Engineer: Our nanobody covers a mostly helical surface of holo-[acyl-carrier-protein] synthase from Bacillales, where hydrophobic side chains lie among charged ones.

The target sequence is: MIKGIGLDMIDLERVKQVVEKNPRFIERVLTEKEIKQFEKYEGNRKIEFLAGRFAAKEAYAKANGTGFGKHLSFTDVEILQVEDGRPHVTLPVKSGENVFVSITHTARSAAAQVIIEI

The starting binder is: EVQLVESGGGVVQPGGSLRLSCAASGFTISDVDMYWYRQAAGIERELIAYISKKGYPYYVDSVKGRFTISRDNSENTMYLQMNSLRAEDTGLYYCARDKPDTDDLWDTNLDLLHWGQGTLVTVSS

In silico complex, binder last:
């Protein structure tokens, strides 16, 4: 049974500009494990990774129904690339919930969808 | 009172090195995100490097591999080691810190930072 669905899209240029002006965006959006994956990329691929994770975490907050705030921050949601190359939501861990994520990008945008199943 | 005092600027030949210092007072340097900015003549201030309160360093592409940001918590001082200096590195170097109320992810307004007065670096042959 589906608890919620979230979708989000973000412009890569917007993410690029904020990182160039204030790189604290990276640590405020990504967990330590995600930063290790992020650091393996160069150039535009870093921006694609970061924007994709941002969109996916926004989509999670929408699917969860809580938004971000006191009870949920960007770093409470963790999405790691595993053996098969696909992203998986590794945090938060909630008993009785299955969380699915898909991330895509074009030359200009990143988009993500999250489905939470109970 | 929050104060940031930069030092260590000077004249250096291309390929040379300098170490900048940012002495902090009125706060503990490891409690906040700290930044180095550079301002060349006729250009707005540009980010060079930052170090988060957790110690994560970040560098813009043009200085990666040449500059190293660090801090010494016992001296309450942040550093920028600049190696392999180029003519385009010439400028006024500022250190800065976040103000306590800057929690908007998308806000890049420089008025939200506390600034030092700057130290001049000149790279010329």

Analyst: Structures and outcomes here are all computed predictions, with nothing measured in a lab. Numbering runs sequentially along each chain, without an antibody scheme.

Engineer: Binder Y58, in CDR2, rests against target V19, P23 and I26. What does Y58E do?

Analyst: The mutant underperforms the starting sequence in silico. It has no reliable pose, but a charged carboxylate is probably a poor substitute for a ring on that nonpolar patch.

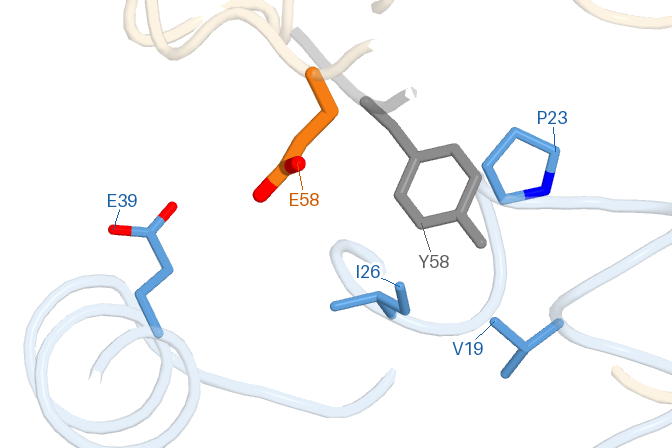
Y58E near target V19, P23, I26 and E39, with the old side chain gray, the new one orange and target residues blue. In every panel, a dashed line is a polar contact in that particular model; some don't hold up in repeat predictions, and the text doesn't count them.

Engineer: What about Y50W with T108Y? Y50 in CDR2 touches target P23 and R24, while T108 in CDR3 meets target V18 and K21.

Analyst: The pair underperforms the parent sequence, our best so far. Its placement is uncertain. Either larger side chain might crowd the interface.

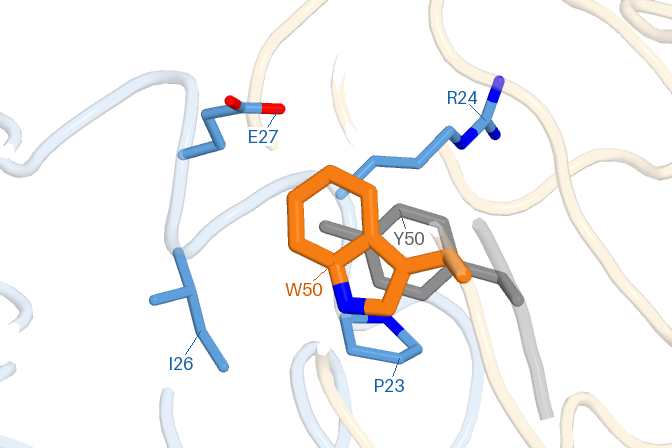
Y50W beside target P23, R24, I26 and E27.

Engineer: W106 in CDR3 nestles among target I10, R14, V15, V18, F25 and F54. How does W106Y fare?

Analyst: It underperforms, and no dependable pose emerges. The smaller, more polar tyrosine likely fills this largely hydrophobic pocket less well.

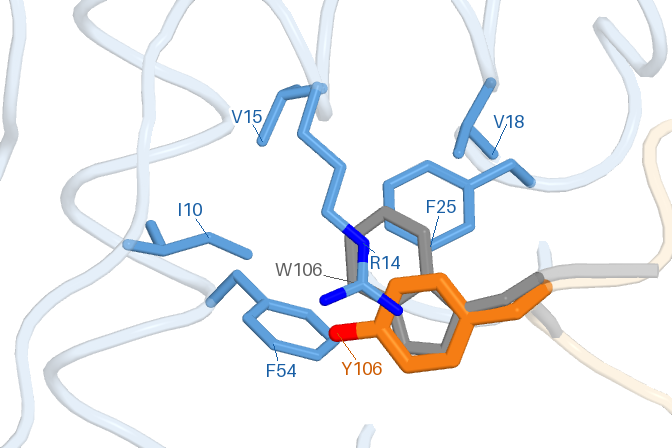
W106Y among target I10, R14, V15, V18, F25 and F54.

Engineer: And Y56K, in CDR2, where the tyrosine lies against target E27 and I35?

Analyst: In silico, this mutant underperforms. Its contacts are unresolved, but a positive charge near target glutamates apparently cannot replace the ring's packing.

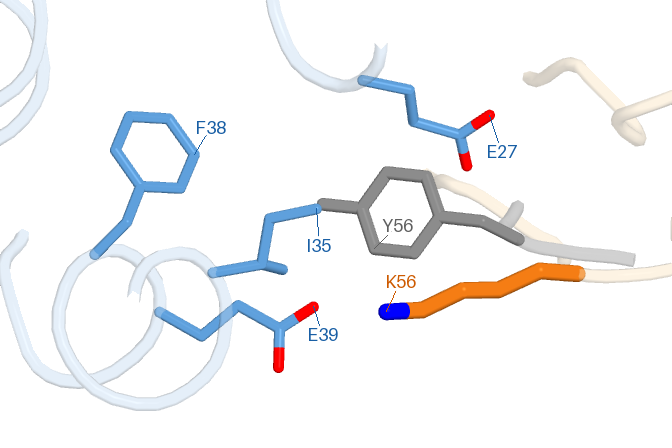
Y56K near target E27, I35, F38 and E39.

Engineer: Suppose that position takes Y56F, alongside T102P in CDR3. T102 hydrogen-bonds to target R24 and R28 through its backbone, and to R24 through its side chain.

Analyst: The result is about level with the parent sequence. F56 contacts target I26, E27, I35 and E39. P102 keeps the backbone bond to target R28 and leans on R24 without bonding to it. Both mutations may be tolerated, or their effects may cancel.

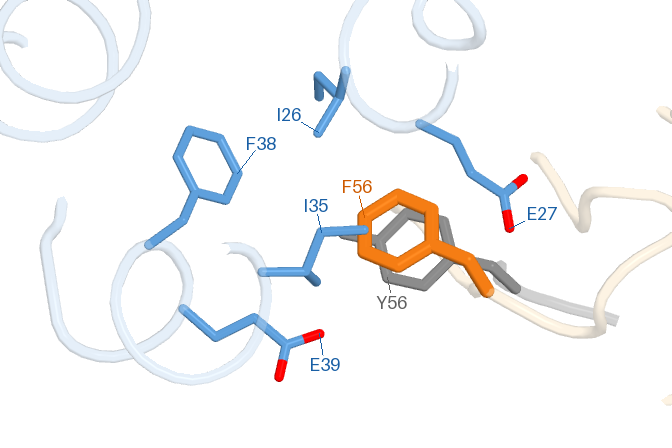
Y56F with target I26, E27, I35, F38 and E39.

Engineer: D103 in CDR3 only grazes target R28. What happens with D103E?

Analyst: Essentially no change. The longer acid still just brushes that arginine, which suggests it contributes little.

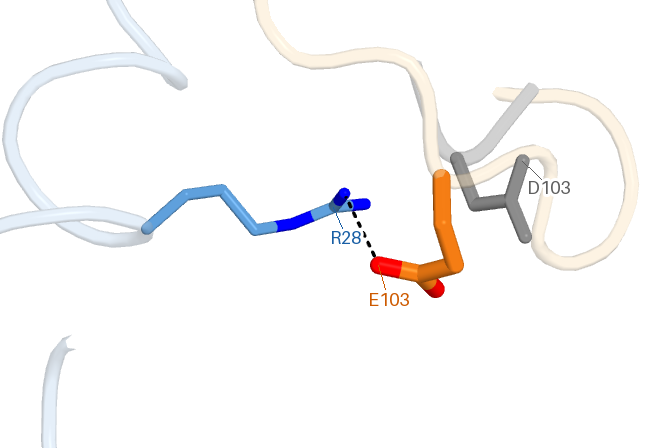
D103E beside target R28.

Engineer: How about Y50H, replacing the ring over target P23 and R24?

Analyst: It roughly matches the parent sequence, which is still the starting one. H50 touches only target P23. Binder Y35 picks up P23 too, while binder Y56 loses target E27, so small gains and losses may balance.

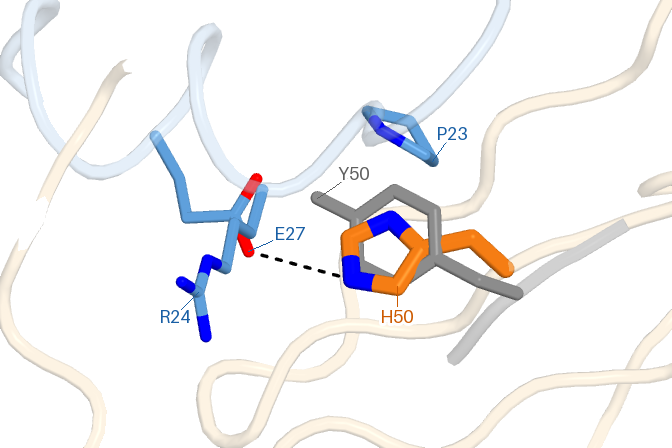
Y50H near target P23, R24 and E27.

Engineer: D98 in CDR3 forms salt bridges with target R24 and R28. What does D98W give?

Analyst: It outperforms in silico and is carried forward. W98 lies against target N22 and R24. Elsewhere in the binder, Y35 gains contact with target P23, D103 forms a salt bridge with target R28, and D107 makes a backbone hydrogen bond to target N22. Broad packing and these adjustments seem to outweigh the original salt bridges.

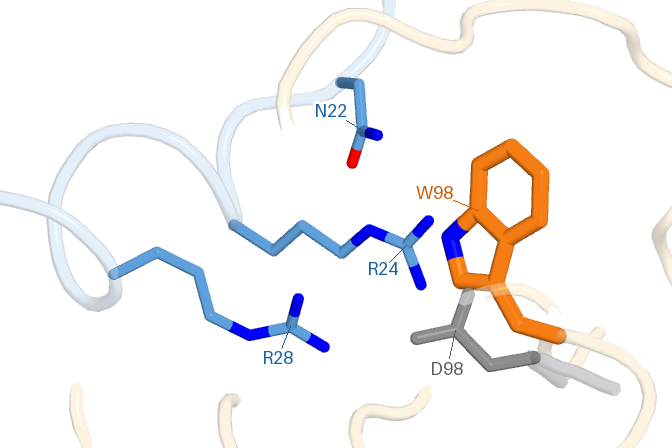
D98W with target N22, R24 and R28.

Engineer: P57 in CDR2 has no stable contact with the target. What about P57T?

Analyst: This mutant outperforms and becomes the parent sequence. T57 makes no lasting contact either, though binder Y35 now packs against target N22, and framework L47 reaches target E20. Replacing proline may let the loop settle differently, but no direct contact explains the gain.

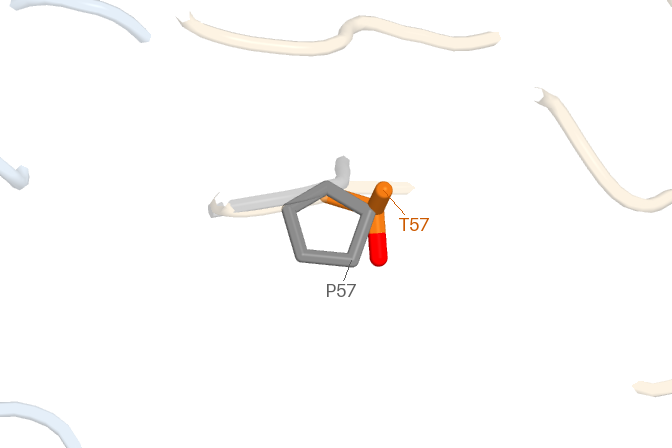
P57T, with no target residue close enough to be drawn.

Engineer: Take W98L with W106V. W98 touches target N22 and R24, here also hydrogen-bonding to N22, and W106 occupies the hydrophobic pocket.

Analyst: Together they underperform. L98 retains only target R24, and V106 only target V18 and F25. Binder D33 gains a salt bridge to target R24, but binder Y35, Y37 and L47 lose contacts. Reduced burial is the likely cost, though the mutations' shares can't be separated.

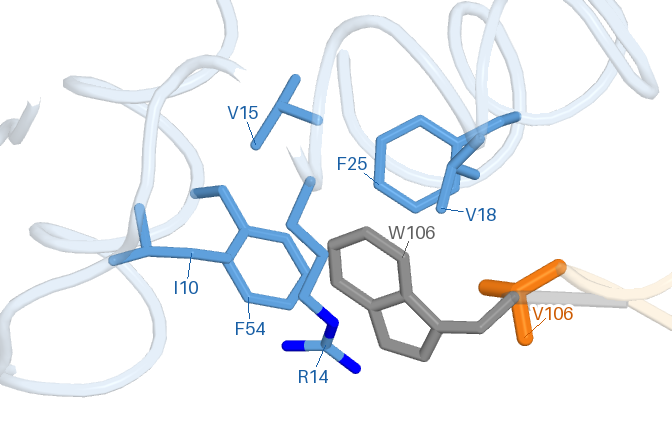
W106V among target I10, R14, V15, V18, F25 and F54.

Engineer: What if Y58K accompanies W106Y, changing the ring on target V19, P23 and I26 along with the one in the pocket?

Analyst: That underperforms by a wide margin, with no trustworthy pose. Disturbing both hydrophobic patches probably leaves too little to anchor the binder.

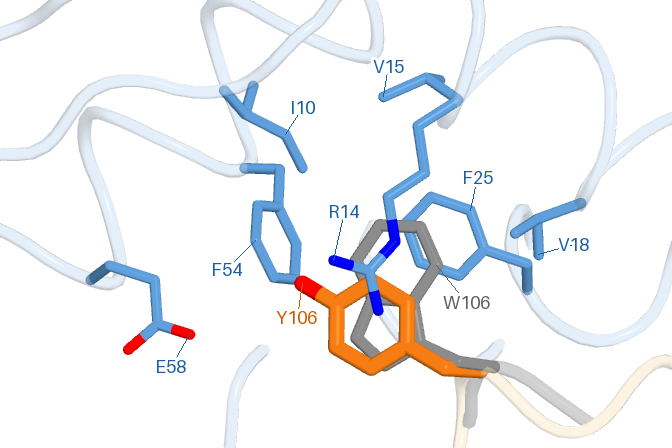
W106Y with target residues including I10, V18, F25, F54 and E58.

Engineer: Consider Y50M with Y56W. Y50 currently touches target P23 and R24 and hydrogen-bonds to E27. Y56 covers target I26, E27 and I35 and hydrogen-bonds to E39.

Analyst: The pair outperforms in silico, and both mutations join the parent sequence. M50 keeps the packing without the hydrogen bond, and W56 keeps all the tyrosine's partners. Binder L47 loses target E20, and binder Y58 loses target V19. The larger ring may cover its patch better, but this mutant alone can't assign credit.

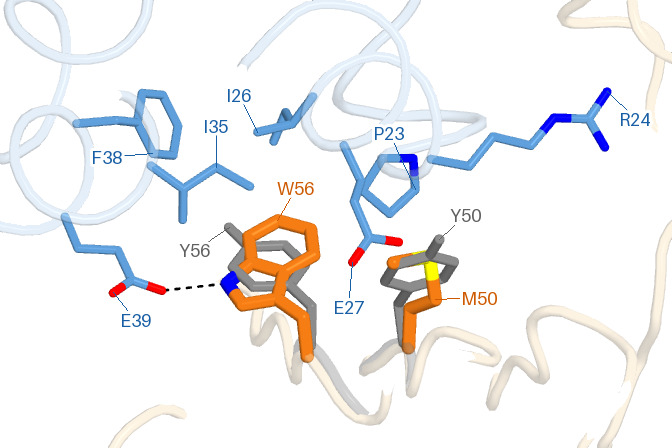
Y56W and Y50M with target residues including P23, R24, I26, E27, I35 and E39.

Engineer: And the reversal W56Y alone, on that same patch of target I26, E27, I35 and E39?

Analyst: It underperforms, so W56 stays. Tyrosine has the same partners, and binder Y58 even regains target V19. Tryptophan therefore matters in its own right, perhaps because it buries more surface.

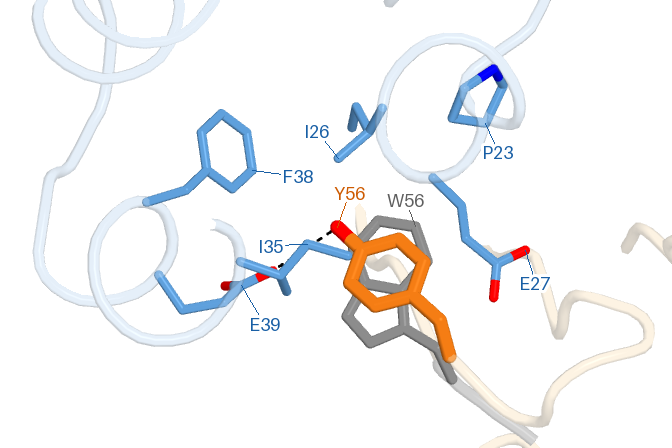
W56Y near target P23, I26, E27, I35, F38 and E39.

Engineer: Binder Y58 now sits on target P23 and I26. How does Y58H compare?

Analyst: Histidine underperforms. It keeps target P23 but loses I26, suggesting that this spot needs a larger, less polar ring.

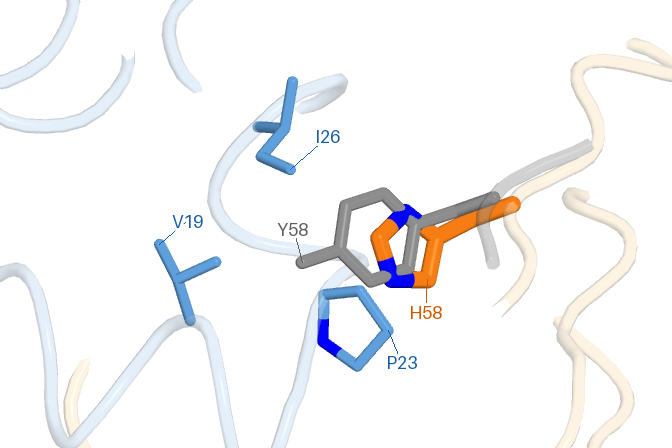
Y58H beside target V19, P23 and I26.

Engineer: What about reverting with M50Y, where methionine touches target P23 and R24?

Analyst: The two are about even, and M50 remains. Tyrosine keeps those contacts and restores the hydrogen bond to target E27 without evident benefit. That points to W56 as the source of the pair's gain.

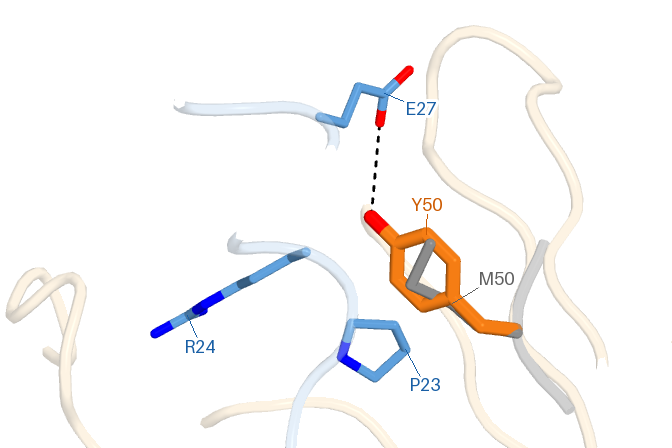
M50Y with target P23, R24 and E27.

Engineer: And M50I, starting from those same methionine contacts?

Analyst: It underperforms heavily in silico. I50 touches only target P23. Hydrogen bonds disappear between binder Y35, S52 and W56 and target N22, E27 and E39, respectively. Binder Y58 reaches target F38 and K46, and binder D61 bonds to the backbone of target G43. Isoleucine branches close to the backbone, which may push the interface into a different alignment.

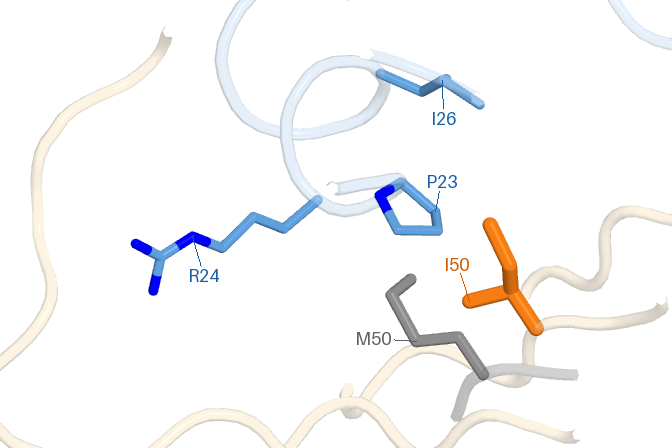
M50I near target P23, R24 and I26.

Engineer: In this parent sequence, D103 lightly brushes target R24 and R28. What does D103E do here?

Analyst: It makes no appreciable difference and isn't kept. E103 has no persistent target contact, consistent with a peripheral position.

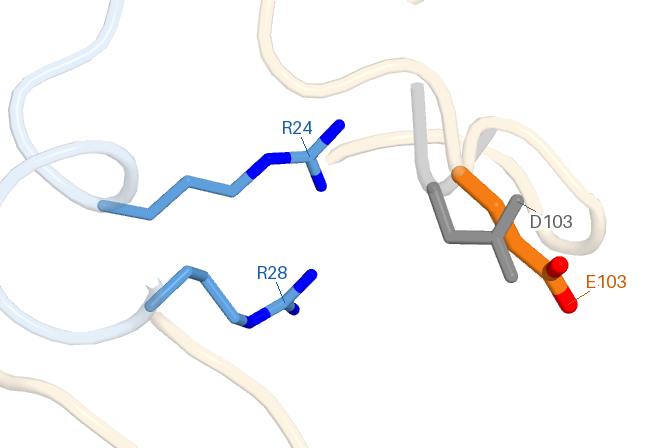
D103E beside target R24 and R28.

Engineer: D33 in CDR1 forms a salt bridge with target R28 but lies near the like-charged target E27. What comes of D33P?

Analyst: The mutant underperforms. P33 hardly reaches target E27, although binder K54 gains a salt bridge to target E32. Losing the original bridge, or constraining the backbone, may cost more than relieving the repulsion saves.

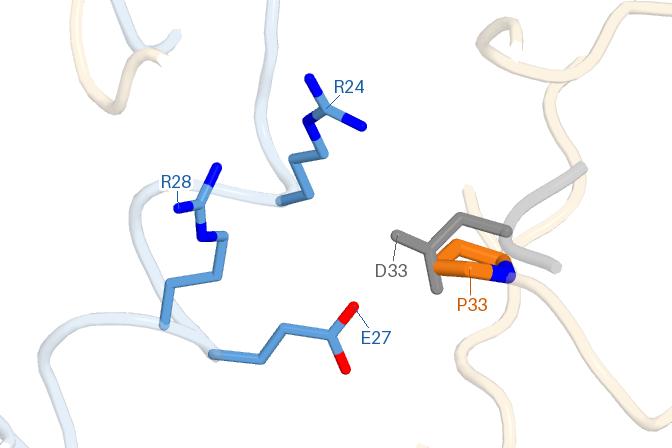
D33P with target R24, E27 and R28.

Engineer: Which sequence comes out best overall?

Analyst: The one carrying Y50M, Y56W, P57T and D98W. It far outperforms the start in silico, and its interface is predicted with confidence.

Its sequence is: EVQLVESGGGVVQPGGSLRLSCAASGFTISDVDMYWYRQAAGIERELIAMISKKGWTYYVDSVKGRFTISRDNSENTMYLQMNSLRAEDTGLYYCARWKPDTDDLWDTNLDLLHWGQGTLVTVSS

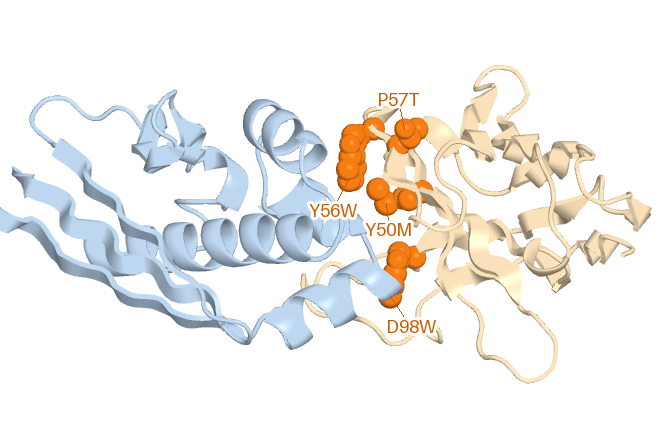
The whole final complex, with the target pale blue, the binder pale orange and side chains that differ from the start as orange spheres.

Engineer: So what does this target want from a binder?

Analyst: The predictions favor large aromatic side chains: W106 in the pocket around target V18, F25 and F54, W98 against target N22 and R24, W56 over target I26 and I35, and Y58 on target P23 and I26. Around them, binder Y35, Y37, S52 and T102 supply hydrogen bonds. Binder position 50 accepts methionine, tyrosine or, in the starting background, histidine. Position 57 prefers threonine to proline, and 103 takes either acid.

On the binder, the predictions argue against a charge or histidine at 58, lysine at 56, a smaller residue at 106, isoleucine at 50 and proline in place of D33. Even on this charge-rich surface, broad, well-fitted packing appears to do more for predicted binding than added charge.